Client: My target is a NusG-like N-terminal domain-containing protein from a Chloroflexota bacterium. The site mixes aromatic and aliphatic side chains with several arginines. How does a binder cover the greasy parts while accommodating those charges?

The target sequence: MDSIQWYVIQTKPKKETQVYNYLLTKGVDVYYPCVRVKPVNPRASKLRPYFPRYMFVHVDLEAAGEGLFQWLPGAVGLVRFGDEPARVQDHYIHELKRRIDQIRTAGGLHLDGLKRGDRVRITSGPFAGYEAIFDDRLSGEERARVLLQWLGRQLAVTVNTDAIARTGR

The starting design, a 78-residue minibinder: MEEALKKLEKYFRIADELLLYVPEDFEPLPGSDLTPEEKEKIEEEYDEIFDQVMRALLRALNEDGEEEEERRRKKKKR

Predicted starting complex, target first:
């Protein structure tokens, strides 16, 4: 029981599925949590890794050997702190599984309702980290106009609704 | 253990927001043009932020696990 523990493997960008399938082929107990993200376009709705470029493996690392995870095509290797592979206790994996189940039951990840005047933060792109005021949802294309404070001026910028987050939550 | 759970829930909130705002879904709008180089830099900045968040989470969980193992060893000595 103490010999089998949860570890974390990091993959190269966009190599999650390749690494996951390879680990399954090797009989490794792997947990690769994915959630549905609220669709910008209903036809574009898709599952995304909850931890992009990371997944969990439940193994006896001494028996399996660290080389299995370091030389895996598409993998960067095990996450480490110092010289030791990072470990995650079982109950945190159970809590993560509960969280993923809650998200799936709720129909996936999606924003709370936004109203004109709501304060938001731009979370990606060249404006990441700036606060803005939600101005309007642009019709049917799931885009939003936000009023961004830039160098003491207010600029109207249009972004995908998925590129903003409500502040003060 | 209680502090690690609070950090885990904090990181869940951050991760949820990061997943809602992935750069590959960001489309330039009329009057807001992004070059391919700018889009690539945005994706790189996003990945760096996410890696920092992920490693901070994993460090907290790893440190809590080490403390739990120490308590188990002390109980076995009795």
């Amino acid at each position: 029981m103490d010999s089998i523990q949860w570890y974390v493997i990091q993959t190269k960008p966009k190599k999650e599925t390749q690494v996951y399938n390879y680990l399954l082929t090797k009989g490794v107990d792997v947990y690769y949590p994915c959630v549905r993200v609220k669709p910008v376009n209903p036809r574009a709705s898709k599952l995304r890794p909850y931890f992009p470029r990371y997944m969990f493996v439940h193994v006896d690392l001494e028996a399996a050997g660290e080389g299995l995870f370091q030389w895996l095509p598409g993998a960067v290797g095990l996450v480490r702190f110092g010289d030791e592979p990072a470990r995650v206790q079982d109950h945190y994996i159970h809590e993560l599984k509960r969280r993923i189940d809650q998200i799936r039951t709720a129909g996936g990840l999606h924003l709370d309702g936004l109203k004109r005047g709501d304060r938001v933060r731009i979370t990606s792109g060249p404006f990441a980290g700036y606060e803005a005021i939600f101005d309007d949802r642009l019709s049917g294309e799931e885009r939003a106009r936000v009023l961004l404070q830039w160098l003491g001026r207010q600029l109207a910028v249009t972004v995908n609704t998925d590129a903003i987050a409500r502040t003060g939550r | 253990m209680e502090e690690a759970l609070k950090k885990l829930e904090k990181y869940f909130r951050i991760a949820d927001e990061l997943l809602l705002y992935v750069p590959e879904d960001f489309e330039p709008l009329p009057g807001s043009d992004l070059t391919p180089e700018e889009k690539e830099k945005i994706e790189e900045e996003y990945d760096e932020i996410f890696d920092q968040v992920m490693r901070a989470l994993l460090r907290a969980l790893n440190e809590d696990g080490e403390e739990e193992e120490e308590r188990r060893r002390k109980k076995k000595k009795r």

Consultant: We can judge that variant by variant, comparing each with the parent, the best design so far. All structures and binding effects here are computed, with no experiment behind them.

Client: How does binding shift with tryptophan in place of Val22, glutamine in place of Pro28 and aspartate in place of Glu68? Binder Val22 rests on target Arg48, Glu68 on target Gln89, and Pro28 has no steady partner.

Consultant: Predicted binding hardly shifts, so the parent stays. Trp22 and Asp68 only graze those partners, and binder Asp25 loses its salt bridge to Arg48, suggesting these contacts matter little.

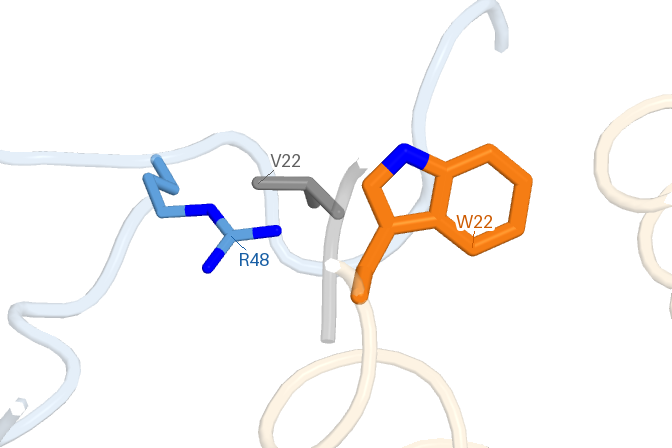
Tryptophan in place of Val22 near target Arg48, with the old side chain gray, the new one orange and the target blue. Throughout, dashed lines are the polar contacts of just the one model drawn; only those that persist from model to model count as bonds in the text.

Client: State the effect of leucine in place of Phe12, proline in place of Asp47 and leucine in place of Glu69. Phe12 touches target Tyr50, Leu96 and Arg99; the acids pair with target Arg53 and Arg87, respectively.

Consultant: The modelled interaction is diminished. Leu12 keeps similar packing but loses a backbone hydrogen bond to Tyr50. Both salt bridges go, though binder Glu66 takes over Arg87, and proline may strain the second helix.

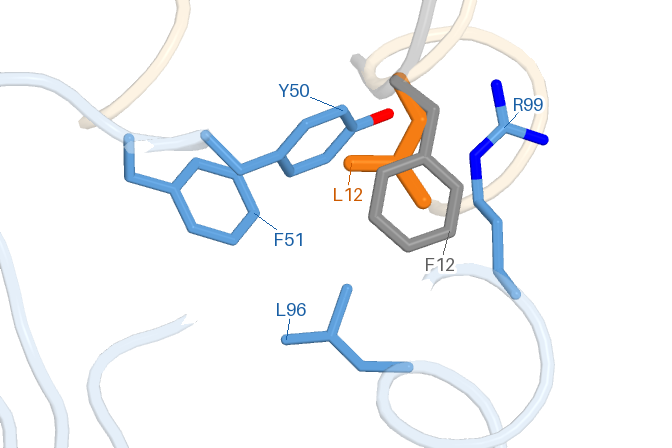
Leucine in place of Phe12, with target Tyr50, Phe51, Leu96 and Arg99.

Client: Your verdict on tyrosine in place of Leu19, tryptophan in place of Glu66 and asparagine in place of Glu69? Leu19 contacts target Tyr50, Pro52 and Leu109; Glu66 grazes target Arg87, which Glu69 pairs with.

Consultant: A predicted hindrance. Tyr19 moves to target Val37 and Arg48, perhaps too bulky for leucine's spot. Trp66 finds no partner, and neutral Asn69 touches Arg87 without a salt bridge.

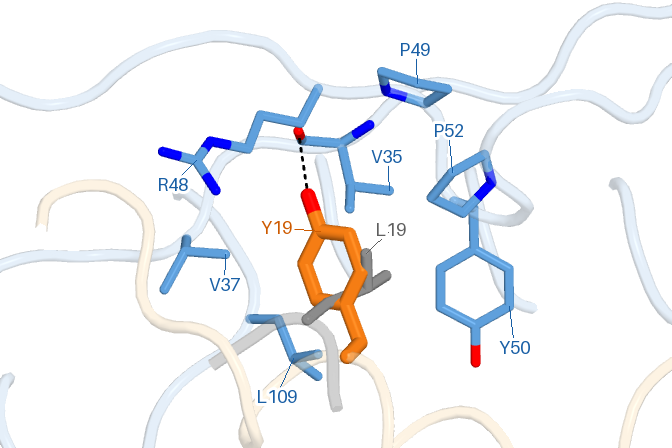
Tyrosine in place of Leu19, with target Val37, Arg48, Tyr50, Pro52 and Leu109.

Client: Do phenylalanine in place of Ala15 and valine in place of Leu58 strengthen or weaken binding? Ala15 touches target Tyr50; Leu58 sits against target Val8, Val79 and Phe81.

Consultant: Neither; predicted binding stays about the same, and the parent stands. Phe15 adds target Phe51 while the shorter Val58 loses Val79, so gain and loss may cancel.

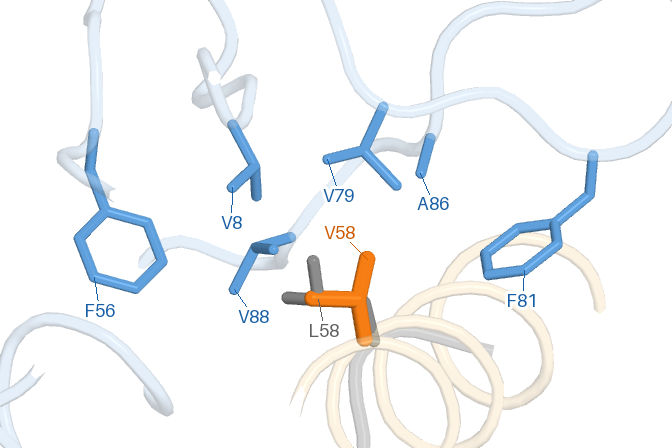
Valine in place of Leu58, with target Val8, Val79 and Phe81.

Client: Does complementarity improve with tryptophan in place of Asp16, phenylalanine in place of Leu19 and isoleucine in place of Met54? Asp16 bonds to target Tyr50 and Arg99, Leu19 meets target Tyr50, Pro52 and Leu109, and Met54 covers target Phe51 and Tyr54.

Consultant: No, predicted binding worsens. Ile54 keeps its partners, but both new rings touch only Tyr50. Losing their reach to Leu109, along with the aspartate's polar bonds, may be the cost.

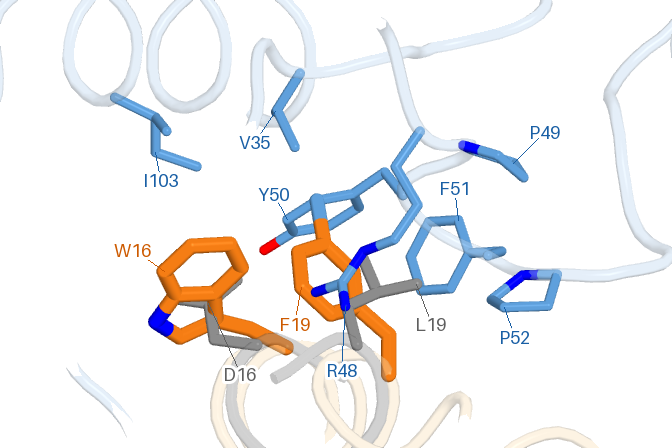
Phenylalanine in place of Leu19 and tryptophan in place of Asp16, with target Tyr50, Phe51 and Pro52.

Client: Do glutamate in place of Lys10, tyrosine in place of Asp16 and isoleucine in place of Glu27 make a better binder? Lys10 has no steady contact, Asp16 engages target Tyr50, Arg99 and Leu109, and Glu27 pairs with target Arg143.

Consultant: Yes, by prediction, and this becomes the parent. Tyr16 lies against Leu109 and hydrogen-bonds to the backbone of target His110, while binder Glu9 takes up Arg99, plausibly replacing the lost charge pair. Glu10 and Ile27 make no steady contact, but cannot be ruled out as contributors.

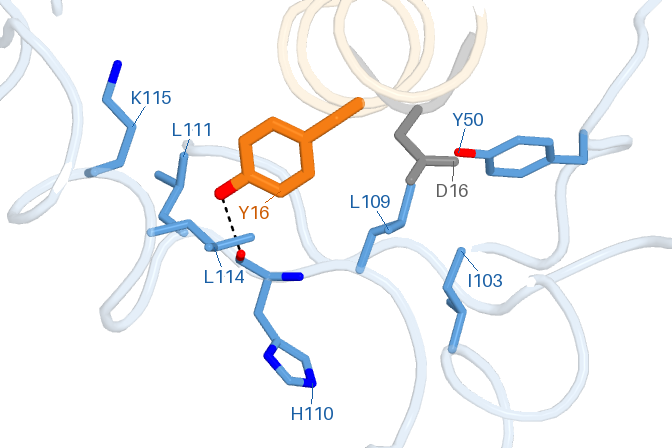
Tyrosine in place of Asp16, with target Tyr50, Leu109 and His110.

Client: How does binding shift with asparagine in place of Ala4, aspartate in place of Glu9 and phenylalanine in place of Tyr46? Ala4 rests on target Tyr92, Glu9 pairs with target Arg99, and Tyr46 is free of steady contacts.

Consultant: The prediction shifts sharply downward. Asn4 and Asp9 keep their partners, and Phe46 brushes target Phe127. However, binder Leu8 leaves target Leu96 and Arg99, and binder Tyr11 loses its hydrogen bond to target Tyr50's backbone, suggesting a displaced first helix.

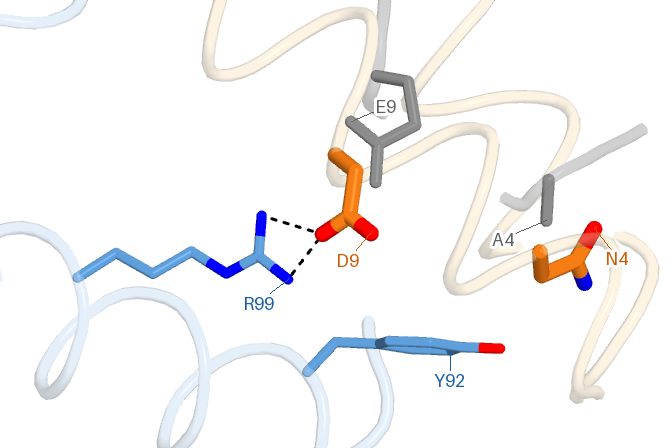
Aspartate in place of Glu9 and asparagine in place of Ala4, with target Arg99 and Tyr92.

Client: State how glutamate in place of Tyr16 and threonine in place of Gly65 alter the interaction. Tyr16 holds target Leu109 and His110; Gly65 skims target Gln89.

Consultant: The predicted interaction is enhanced, and both mutations enter the parent. Glu16 hydrogen-bonds to target Tyr50, takes Arg99 over from binder Glu9, and lies along target Ile103 and Leu109. Its longer chain seems to combine aspartate's polar bonds with extra packing. Thr65 adds contact with target Arg87 and Gln89, so either mutation could be responsible.

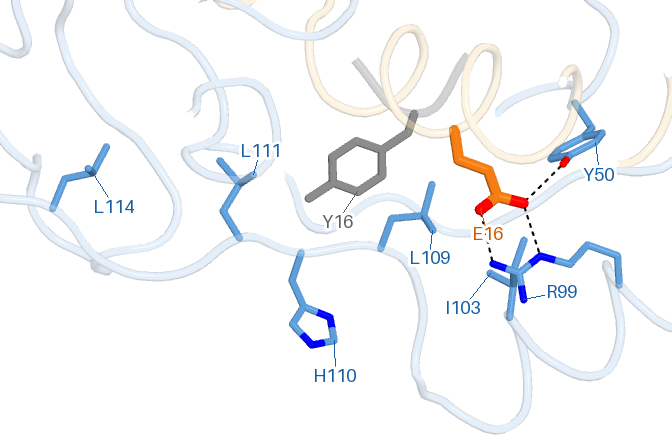
Glutamate in place of Tyr16, with target Tyr50, Arg99, Ile103 and Leu109.

Client: Help or hindrance: asparagine in place of Leu19, leucine in place of Ser32 and valine in place of Leu58? Leu19 now touches target Arg48, Tyr50 and Leu109; Leu58 touches target Val8, Tyr54, Phe56 and Phe81; Ser32 has no partner.

Consultant: A major hindrance, as modelled. Asn19 trades its packing for a hydrogen bond to Tyr50's backbone, Val58 loses Tyr54 and Phe56 while gaining target Val79, and Leu32 stays unengaged. Binder Tyr11 also lets go of target Tyr50 and Phe51. Lost hydrophobic cover is the likely cause.

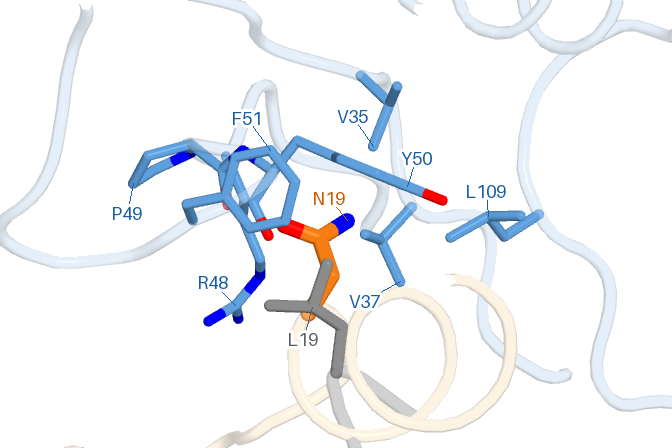
Asparagine in place of Leu19, with target Arg48, Tyr50 and Leu109.

Client: Is binding stronger or weaker with arginine in place of Met1, phenylalanine in place of Ala15 and leucine in place of Ser32? Met1 contacts target His91 and Tyr92; the others have no steady partners.

Consultant: Predicted to be weaker. Arg1 only brushes Tyr92, and Leu32 remains idle. Phe15 reaches target Tyr50 and Phe51 as binder Tyr11 loses them, so the new ring may merely replace existing packing.

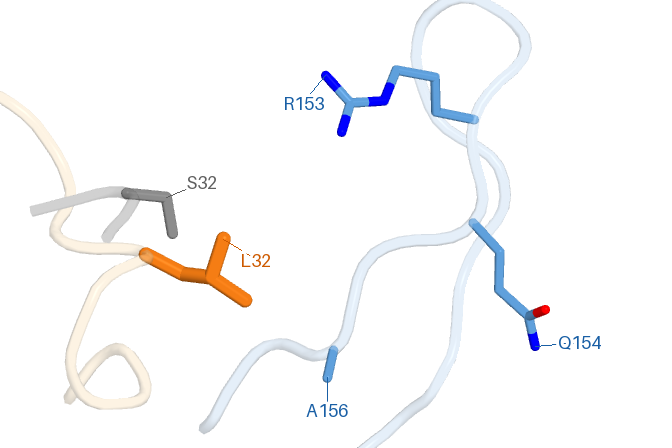
Leucine in place of Ser32, with target Arg153, Gln154 and Ala156.

Client: Is the fit improved by asparagine in place of Ala4, alanine in place of Ile27 and alanine in place of Glu45? Ala4 meets target Tyr92, Ile27 nothing steadily, and Glu45 grazes target Trp150.

Consultant: No, computed binding worsens greatly. Asn4 still meets Tyr92 and neither alanine engages, but the binder shifts and its Tyr11 contacts disappear. The mutated residues' own contacts explain little.

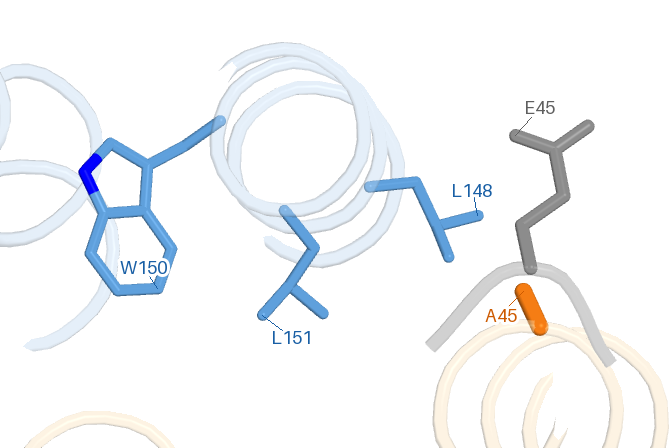
Alanine in place of Glu45, with target Leu148, Trp150 and Leu151.

Client: Do asparagine in place of Ala4, beside target Tyr92, and glycine in place of Arg13, which has no steady contact, make a better binder?

Consultant: No, a far worse one in the predictions. Asn4 stays on Tyr92 and Gly13 has no partner, yet binder Tyr11 detaches again. Both new residues favor helices less than the old ones. Asn4 recurs in large losses, making it a suspect, though it never appears alone.

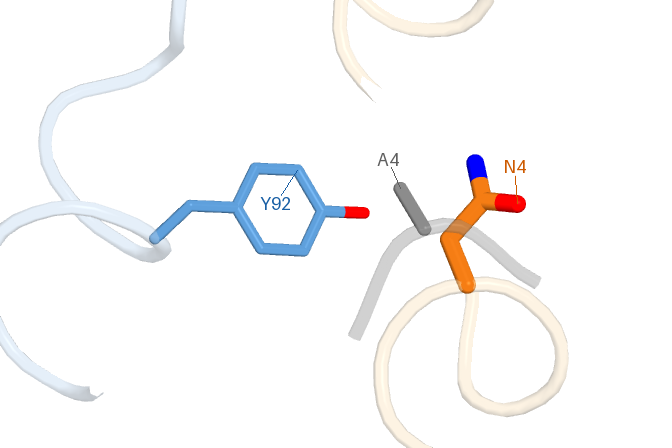
Asparagine in place of Ala4, with target Tyr92.

Client: Which way does binding shift with alanine in place of Pro23 and valine in place of Leu58? Pro23 lacks steady contacts; Leu58 lies among target Val8, Tyr54, Phe56 and Phe81.

Consultant: Downward, by prediction. Ala23 gains target Val37, but Val58 keeps only Val8 and Phe81. Valine probably underfills this patch, a cost that Phe15 may have masked earlier.

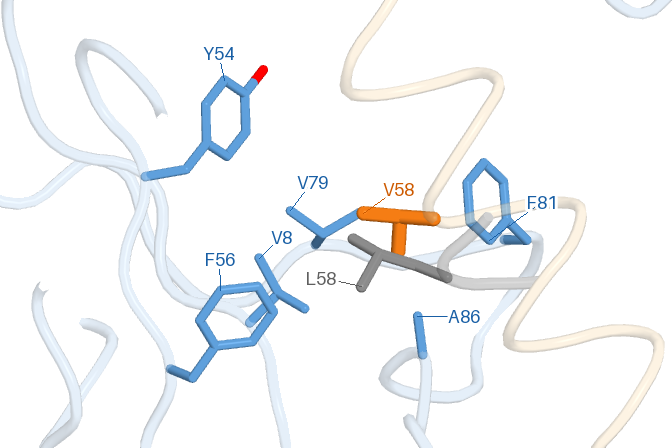
Valine in place of Leu58, with target Val8, Tyr54, Phe56 and Phe81.

Client: State the effect of leucine in place of Tyr21, asparagine in place of Tyr46 and tyrosine in place of Arg59. Tyr21 skims target Leu148, Tyr46 has no partner, and Arg59 rests on target Phe81.

Consultant: The computed interaction is diminished. Tyr59 keeps Phe81, while Leu21 and Asn46 make no steady contact. Binder Leu5 leaves target Tyr92 and binder Tyr11 leaves target Tyr50, for reasons the local contacts don't reveal.

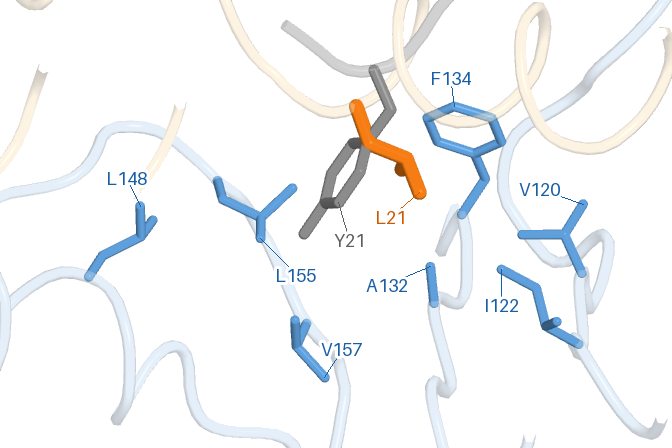
Leucine in place of Tyr21, with target Ile122, Phe134 and Leu148.

Client: Your verdict on glycine in place of Ser32, arginine in place of Tyr46 and arginine in place of Leu57? Only Leu57 has a steady partner, target Phe51.

Consultant: A severe predicted hindrance. Gly32 touches nothing steadily, Arg57 scarcely reaches Phe51, and Arg46 sits near target Arg48. Lost packing and repulsion between like charges probably both contribute.

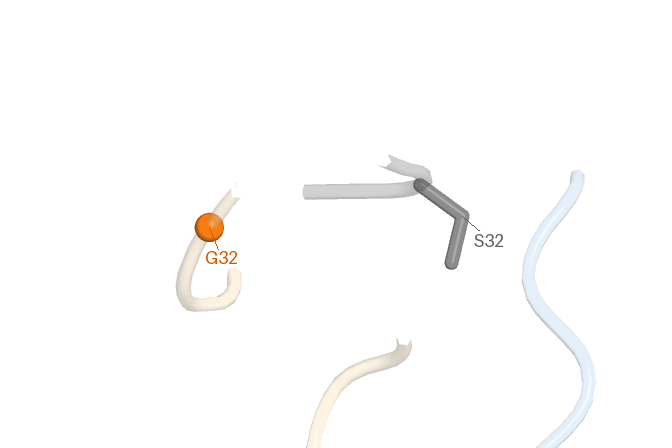
Glycine in place of Ser32, with the old binder laid onto the new pose and no target residue near enough to draw.

Client: Which design comes out best?

Consultant: The one with glutamate in place of both Lys10 and Asp16, isoleucine in place of Glu27 and threonine in place of Gly65. It is predicted to bind far better than the start, with a confidently modelled interface.

Its sequence: MEEALKKLEEYFRIAEELLLYVPEDFIPLPGSDLTPEEKEKIEEEYDEIFDQVMRALLRALNEDTEEEEERRRKKKKR

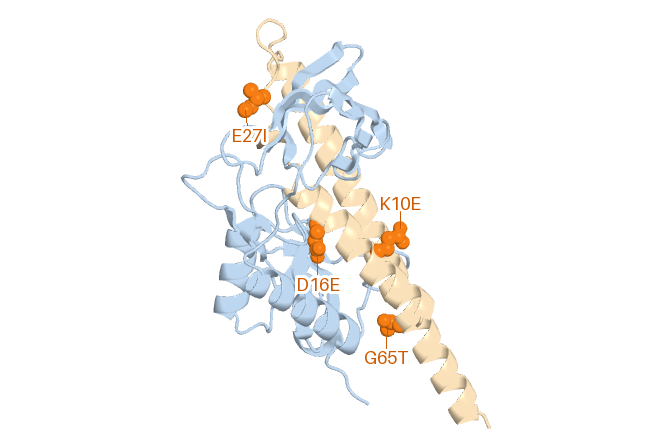
The whole final complex, with the target pale blue, the binder pale orange and side chains that differ from the start as orange spheres.

Client: What does this target want from a binder?

Consultant: The predictions favor two helices with hydrophobic faces and acids at the edges. On the binder's first helix, keep small Ala4 and the leucines at 5 and 8 against target Tyr92. Aromatic Tyr11 and Phe12, with aliphatic Leu19, surround target Tyr50, and glutamate at 16 reaches both that ring and target Arg99.

On the second helix, Met54 and Leu57 cover target Phe51, and Leu58 fills the patch at target Val8 and Phe81. Binder Asp51 and Glu69 pair with target Arg53 and Arg87, with Thr65 packing beside the latter.

Avoid asparagine at binder position 4, rings or asparagine at 19, a shorter side chain at 58, arginine at 46 or 57, and changes that dislodge Tyr11. Since the mutations come in groups, each of these preferences remains an inference.